# A nanobody against a Sporocytophaga TIGR04076 family protein

The target was a TIGR04076 family protein from Sporocytophaga.

Target sequence: METTQTYLKEIFATDQGAVYQCDKEGNFLLDFAGQTSAFKFPCFFALRKRINQIDLAKMISNPDTSSDIEIICPCGSNRVFVLNTMEIIQLKDLLNGAKVMMELNSILFERLYRVAV

Starting nanobody, numbered sequentially along the chain: QVQLVESGGGLVQAGGSLRLSCAASGYNISNAKMGWFRQAPGKEREGVAAMDVASGFVLYADSVKGRFTISRDKGKNTVYLQMDSLKPEDTATYYCAALRVLTLDDSADHWGQGTQVTVSS

Computed backbone of the complex, before any changes:
Amino acid sequence: METTQTYLKEIFATDQGAVYQCDKEGNFLLDFAGQTSAFKFPCFFALRKRINQIDLAKMISNPDTSSDIEIICPCGSNRVFVLNTMEIIQLKDLLNGAKVMMELNSILFERLYRVAV
Amino acid sequence: QVQLVESGGGLVQAGGSLRLSCAASGYNISNAKMGWFRQAPGKEREGVAAMDVASGFVLYADSVKGRFTISRDKGKNTVYLQMDSLKPEDTATYYCAALRVLTLDDSADHWGQGTQVTVSS
């Protein structure tokens, strides 16, 4: 029986995926659509920005079926996201929720540190 | 049909140890996400530990970190929970689960029947 374990801190999870922080490497891990991808801080937020910039209303209103799919090649990763409109919504919700949780954790840490000083 | 069968529960004194087993049938754990949950009477079920079996990524609840260890044996298609330094607060029915997402929140597709762990003071 051989187990090598990597401890994760869960940042945010939905029924479709999760975002974790790996304390040892300082990476974010994104589990989405059955695949886990590692991102450095700037590339994670660049992915979030890119997904939030997709104009879903234009995709839905376009009669050309080729517009039902969005392809994203994020920086610092070989993973390619091929997303339909539902997956865009799901990924957007996951990444935005993760950002909110990171901001809340940062605010709580700053308040606790100021009290302790 | 998928079955998860827990075993290894029992009565133990505080400070003692137990090892729980979850044998899977009709379900290959090698690429699965597996978890242990517990529920004490009158309380909501809570996640204790979870593992992505393929990658070795693990999550632990803060209340058990450093005392409990999740592991697995591919050849036996079995997941384990080693519980050390047990406290009366750990008394609960422990459930094995096959998870959709690696999280200590409820994301389970399949649940076991549960095994009772009682820790006396």

All structures and binding effects described here were computed, and would need to be confirmed by experiment.

## CDR2 and the surface around target L8

The first design changed F to S at position 57, in the nanobody's CDR2, where the phenyl ring had rested against target T6, L8 and L29. It ranked far worse than the starting sequence, which remained the incumbent, the best design so far. No reliable binding pose emerged. Serine is small and polar, and probably could not cover the leucine side chains that the ring had shielded from water.

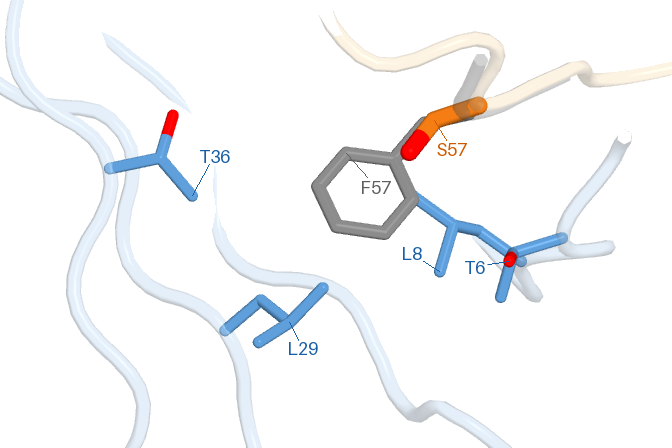
F to S at position 57, overlaid on the incumbent's pose, with the old side chain gray, the new one orange and target T6, L8, L29 and T36 blue. Each close-up shows one of several predicted models, with close polar atoms joined by dashes; only those that persist from model to model count as bonds in the text.

Nearby, A to S at position 54 altered a residue that had no consistent contact with the target. Predicted binding was about the same, and the change was not kept. The serine also stayed clear of the target, so its hydroxyl presumably had little to offer the interface.

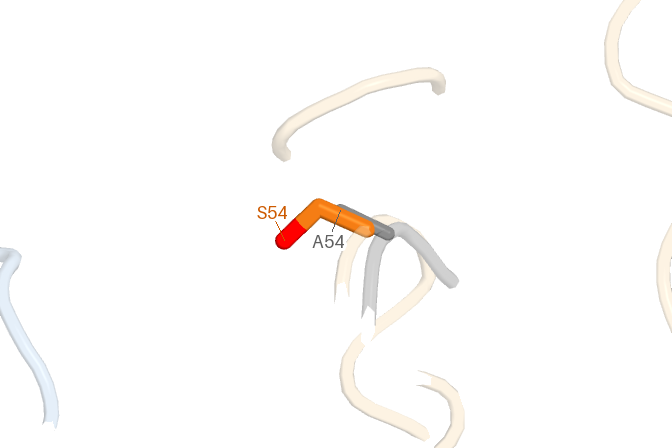
A to S at position 54, with no target residue near enough to draw.

The next design combined F to S at position 57 with R to K at position 100, in CDR3. Binder F57 had covered target T6, L8 and L29, whereas R100 had only grazed target D15. Together the changes were predicted to destabilize the complex severely, and the nanobody could not be placed with confidence. The serine alone had done as much, so the result said little about the lysine.

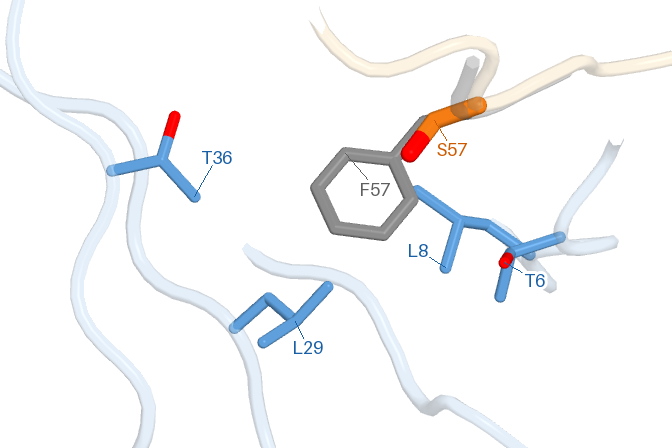
F to S at position 57 from the paired changes, overlaid on the incumbent's pose beside target T6, L8 and L29.

F to Q at position 57 offered a longer polar side chain to the same patch of target T6, L8 and L29. This design was predicted to bind far worse and had no dependable pose. Glutamine reaches farther than serine, which suggested that the patch needed a broad nonpolar face as well as length.

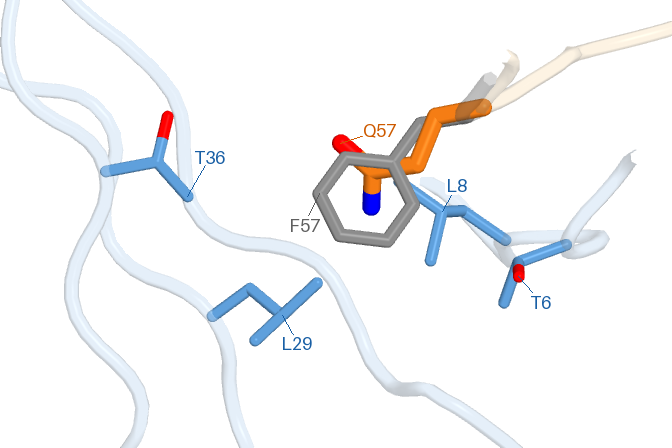
F to Q at position 57, superimposed on the incumbent's pose near target T6, L8 and L29.

## CDR3 beside target D15 and E10

Binder V101 lay against target D15 and G17 in the incumbent. Changing V to E at position 101 gave a design that ranked far worse. Its pose was too uncertain to read contacts from, but a likely cause was the replacement of a compact nonpolar group by a carboxylate next to the negative charge of target D15.

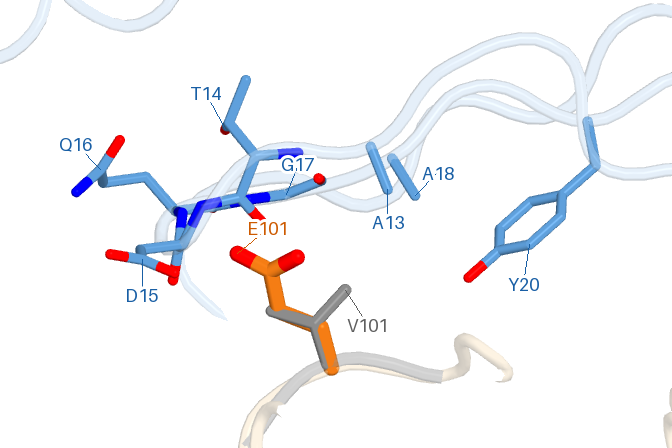
V to E at position 101, overlaid on the incumbent's pose beside target A13 through A18 and Y20.

T to D at position 103 replaced a residue that had formed a hydrogen bond with target E10. A large destabilization of the complex was predicted, with no trustworthy pose. Threonine can donate a hydrogen bond to a carboxylate and a charged aspartate side chain cannot, so the change probably turned an attraction into a repulsion.

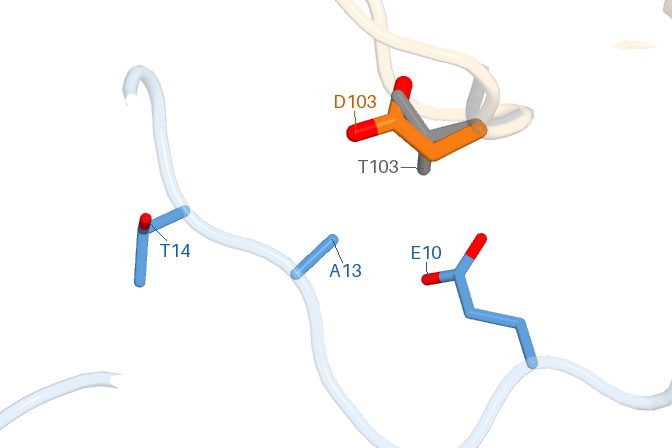
T to D at position 103, superimposed on the incumbent's pose near target E10, A13 and T14.

## CDR1, CDR2 and the target's N-terminal segment

Another design paired N to T at position 28, in CDR1, with F to S at position 57. Binder N28 had made no lasting contact, while F57 had lain on target T6, L8 and L29. The pair ranked far worse, leaving the starting sequence as the incumbent. Again no pose could be trusted. Loss of the ring was a sufficient explanation, and the separate effect of the threonine remained unknown.

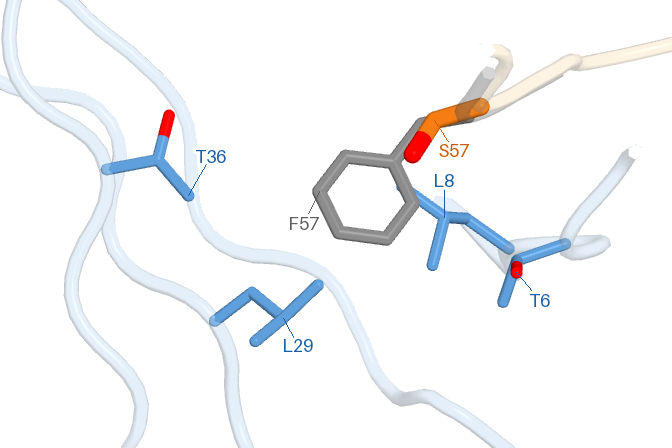
F to S at position 57, from the design also changed at position 28, overlaid on the incumbent's pose by target T6, L8 and L29.

G to P at position 56 was then tried together with R to K at position 100. The glycine had shared a backbone hydrogen bond with target T6, and the arginine had brushed target D15. The design was predicted to bind better and became the incumbent, carrying both changes forward.

Binder P56 kept the backbone bond and also packed against target T6. K100 remained at the fringe of target D15, and binder M51 lost its contact with target Q5. Proline may have helped by adding nonpolar surface and restraining the loop, although this design alone could not apportion credit between the changes.

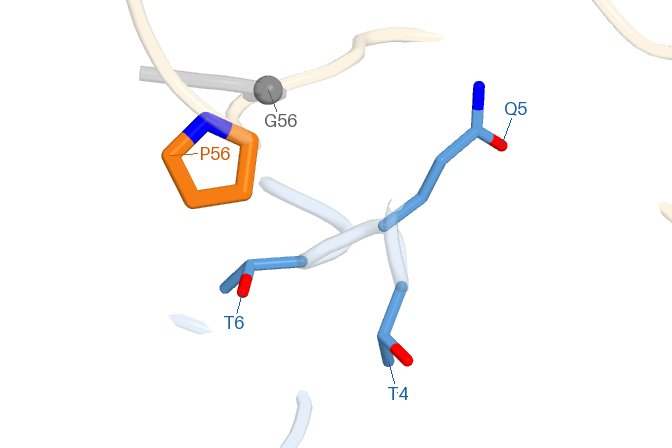
G to P at position 56, beside target T4, Q5 and T6.

## The target surface from E10 to Y20

The following design changed L to I at position 59 and D to K at position 105. In the incumbent, L59 touched target L8, E10 and Y20, and D105 sat near the like charge of E10. The ranking hardly moved, and neither change was retained. Binder K105 formed a salt bridge with target E10, but I59 touched only Y20. Better electrostatics may have offset poorer packing, or both effects may have been small.

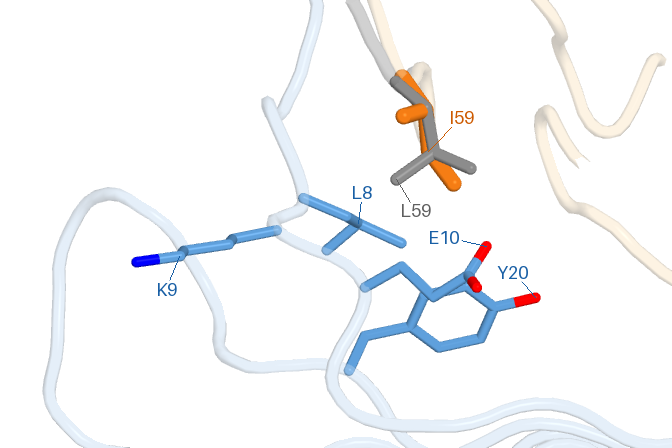
L to I at position 59, with target L8, K9, E10 and Y20.

V to I at position 101 added a methylene group to the side chain lying against target D15 and G17. This was predicted to destabilize the complex. The isoleucine touched target Q16 as well as D15 and G17, but a hydrogen bond from the backbone of binder L104 to target E10 disappeared. In this version of CDR3, the extra bulk may have nudged the loop enough to cost more than the added contact returned.

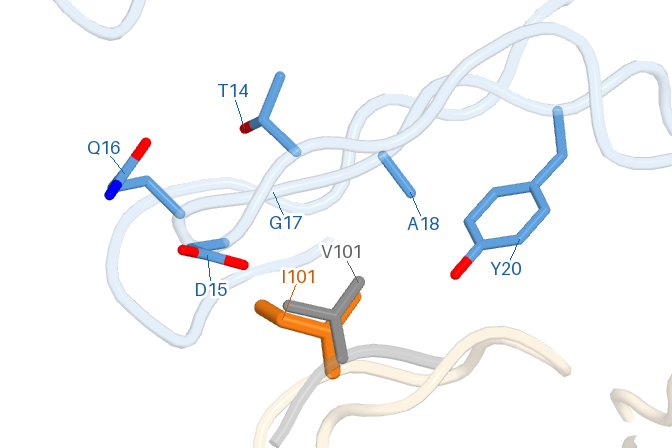
V to I at position 101, among target residues including D15, Q16 and G17.

With K to R at position 100, the original residue returned where lysine had made only glancing contact with target D15. The design ranked about level with the incumbent, so K100 stayed. Arginine engaged D15 just as lightly. Because this design differed from the start only by P56, it pointed to the proline as the source of the earlier gain.

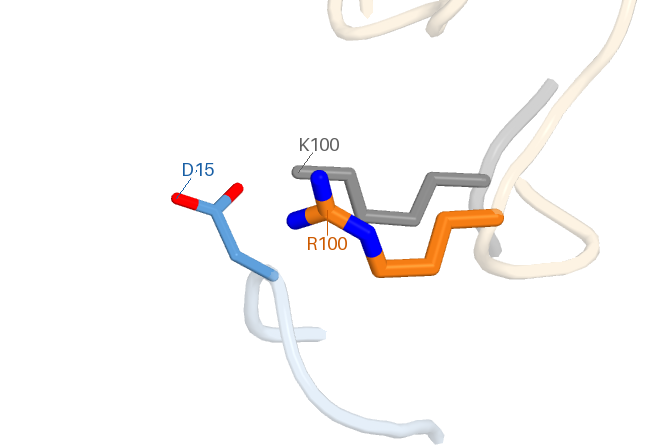
K to R at position 100, next to target D15.

Binder S107, farther along CDR3, also scarcely reached target D15. After a change of S to R at position 107, the nanobody was predicted to bind better, and this design took over as the incumbent. The arginine lay against target T14 and formed a salt bridge with D15. Its length and positive charge probably let it engage an acidic group that serine had been too short to use.

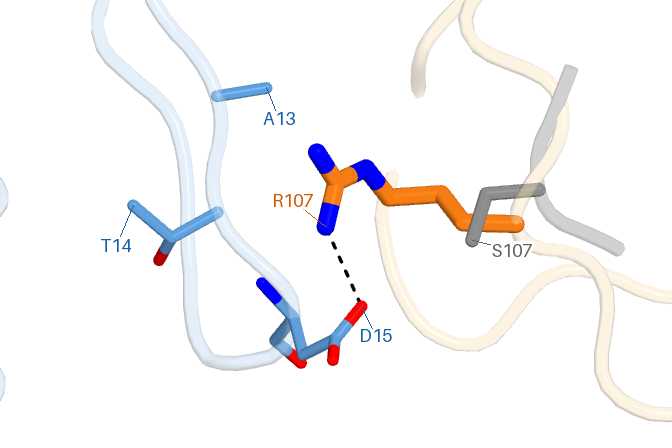
S to R at position 107, with target A13, T14 and D15.

L to Y at position 104 altered a residue whose backbone was hydrogen bonded to target E10. The design ranked far worse. Tyrosine preserved that bond and even packed against E10, yet the nanobody's pose shifted. The local contacts did not explain the loss, though accommodating the ring may have disturbed the fit elsewhere.

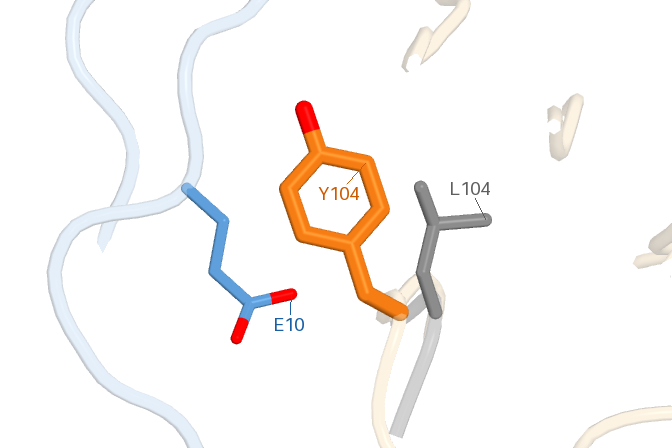
L to Y at position 104, beside target E10.

L to F at position 59 put an aromatic ring where leucine had fitted against target L8, E10 and Y20. The nanobody was predicted to bind far worse, and no convincing pose was found. Both residues are hydrophobic, so shape was the likelier problem: the larger, rigid ring may not have fitted among those neighbors.

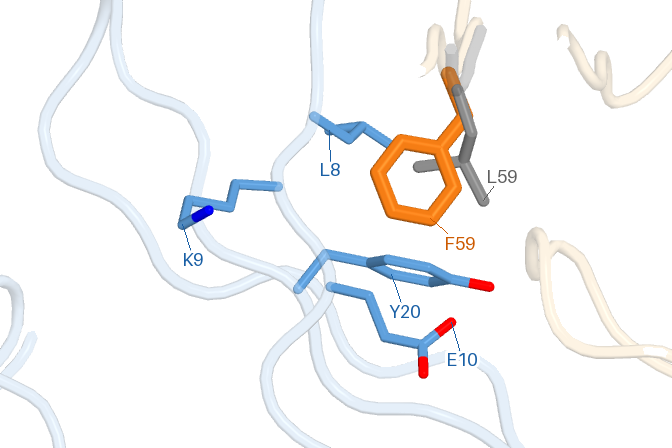
L to F at position 59, overlaid on the incumbent's pose near target L8, K9, E10 and Y20.

## Contacts across CDR2 and CDR3

One design joined P to G at position 56 with V to I at position 101. The proline had packed on target T6 and bonded to its backbone, while the valine in this incumbent rested on target G17. Predicted binding was essentially unchanged, and the incumbent kept P56 and V101.

Glycine retained the backbone bond without the packing, isoleucine touched target D15 and G17, and binder K65 lost a contact with target Y7. Earlier designs had suggested a cost for each change, and these contacts did not explain its absence. The preferences at both positions may have depended on the surrounding sequence, which now included R107.

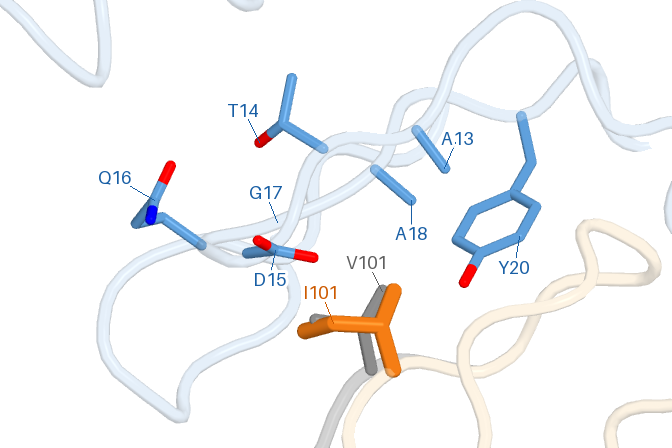
V to I at position 101 from the paired changes, beside target A13 through A18 and Y20.

F to Y at position 57 added a hydroxyl to the ring that covered target T6, L8 and L29. The change was predicted to stabilize the complex and was carried into a new incumbent. Tyrosine packed against the same residues, preserving the aromatic face that serine and glutamine had lacked. No new hydrogen bond appeared, so the contacts left its advantage over phenylalanine unexplained. A polar tip may simply have suited the rim of the patch.

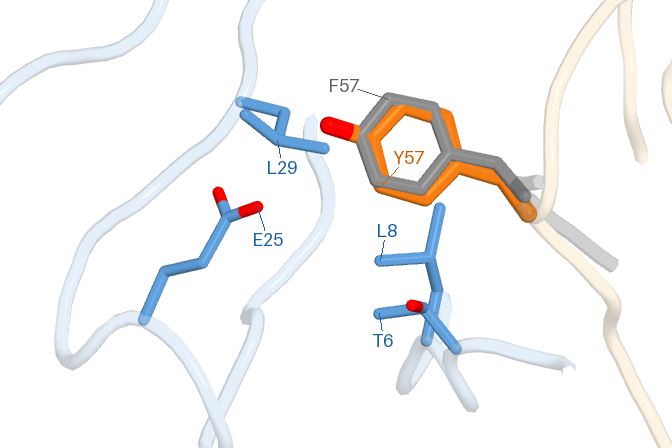
F to Y at position 57, with target T6, L8, E25 and L29.

M to E at position 51 was combined with D to G at position 105. By then the methionine had no persistent target contact, and the aspartate still lay near the like charge of target E10. This design ranked about the same and did not replace the incumbent.

Binder E51 stayed out of the interface, and G105 barely reached target E10. Elsewhere, binder K100 gained a salt bridge with target D15, and R107 gained a hydrogen bond to the backbone of target A13. Why these brought no benefit was unclear, though a more flexible loop or the new charge at position 51 could have offset them.

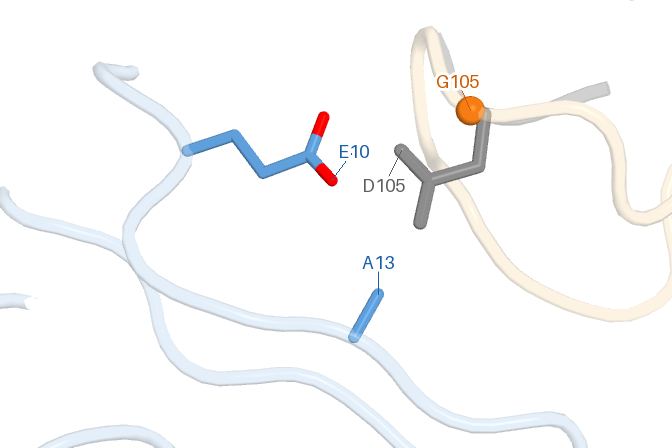
D to G at position 105, near target E10 and A13.

## The interface as a whole

The best design overall carried G to P at position 56, F to Y at position 57, R to K at position 100 and S to R at position 107. It was predicted to bind far better than the starting nanobody, and its interface was modelled with confidence.

Final sequence: QVQLVESGGGLVQAGGSLRLSCAASGYNISNAKMGWFRQAPGKEREGVAAMDVASPYVLYADSVKGRFTISRDKGKNTVYLQMDSLKPEDTATYYCAALKVLTLDDRADHWGQGTQVTVSS

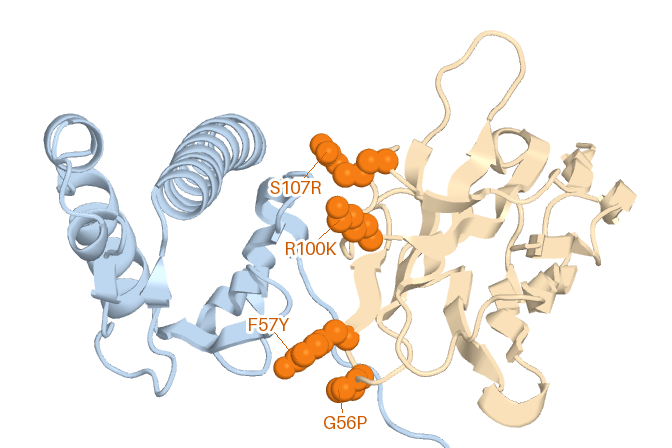
The final complex, with the target pale blue, the binder pale orange and the side chains that differ from the start shown as orange spheres.

The predictions favored a binder whose CDR2 paired with the target's N-terminal segment, through backbone hydrogen bonds from position 56 to target T6 and from V58 to target T6 and L8. Framework Y60 and the backbone of I70 added bonds to target Q5, though positions 58, 60 and 70 were never varied. The clearest side-chain preference was an aromatic ring at position 57, best of all tyrosine. Leucine suited position 59, and proline at position 56 appeared helpful in at least one background.

In CDR3, the predictions favored a compact nonpolar residue at position 101 against target G17, a hydrogen bond donor such as threonine at position 103 for target E10, and arginine at position 107 for target T14 and D15. Binder L102 and L104 supplied backbone bonds to target Y20 and E10, respectively. Position 100 accepted lysine or arginine, and removing the charge conflict at position 105 gave no net gain in either combination tried. The changes to avoid, by these predictions, were nonaromatic polar residues at position 57, acids at positions 101 and 103, and bulky rings in place of the leucines at positions 59 and 104.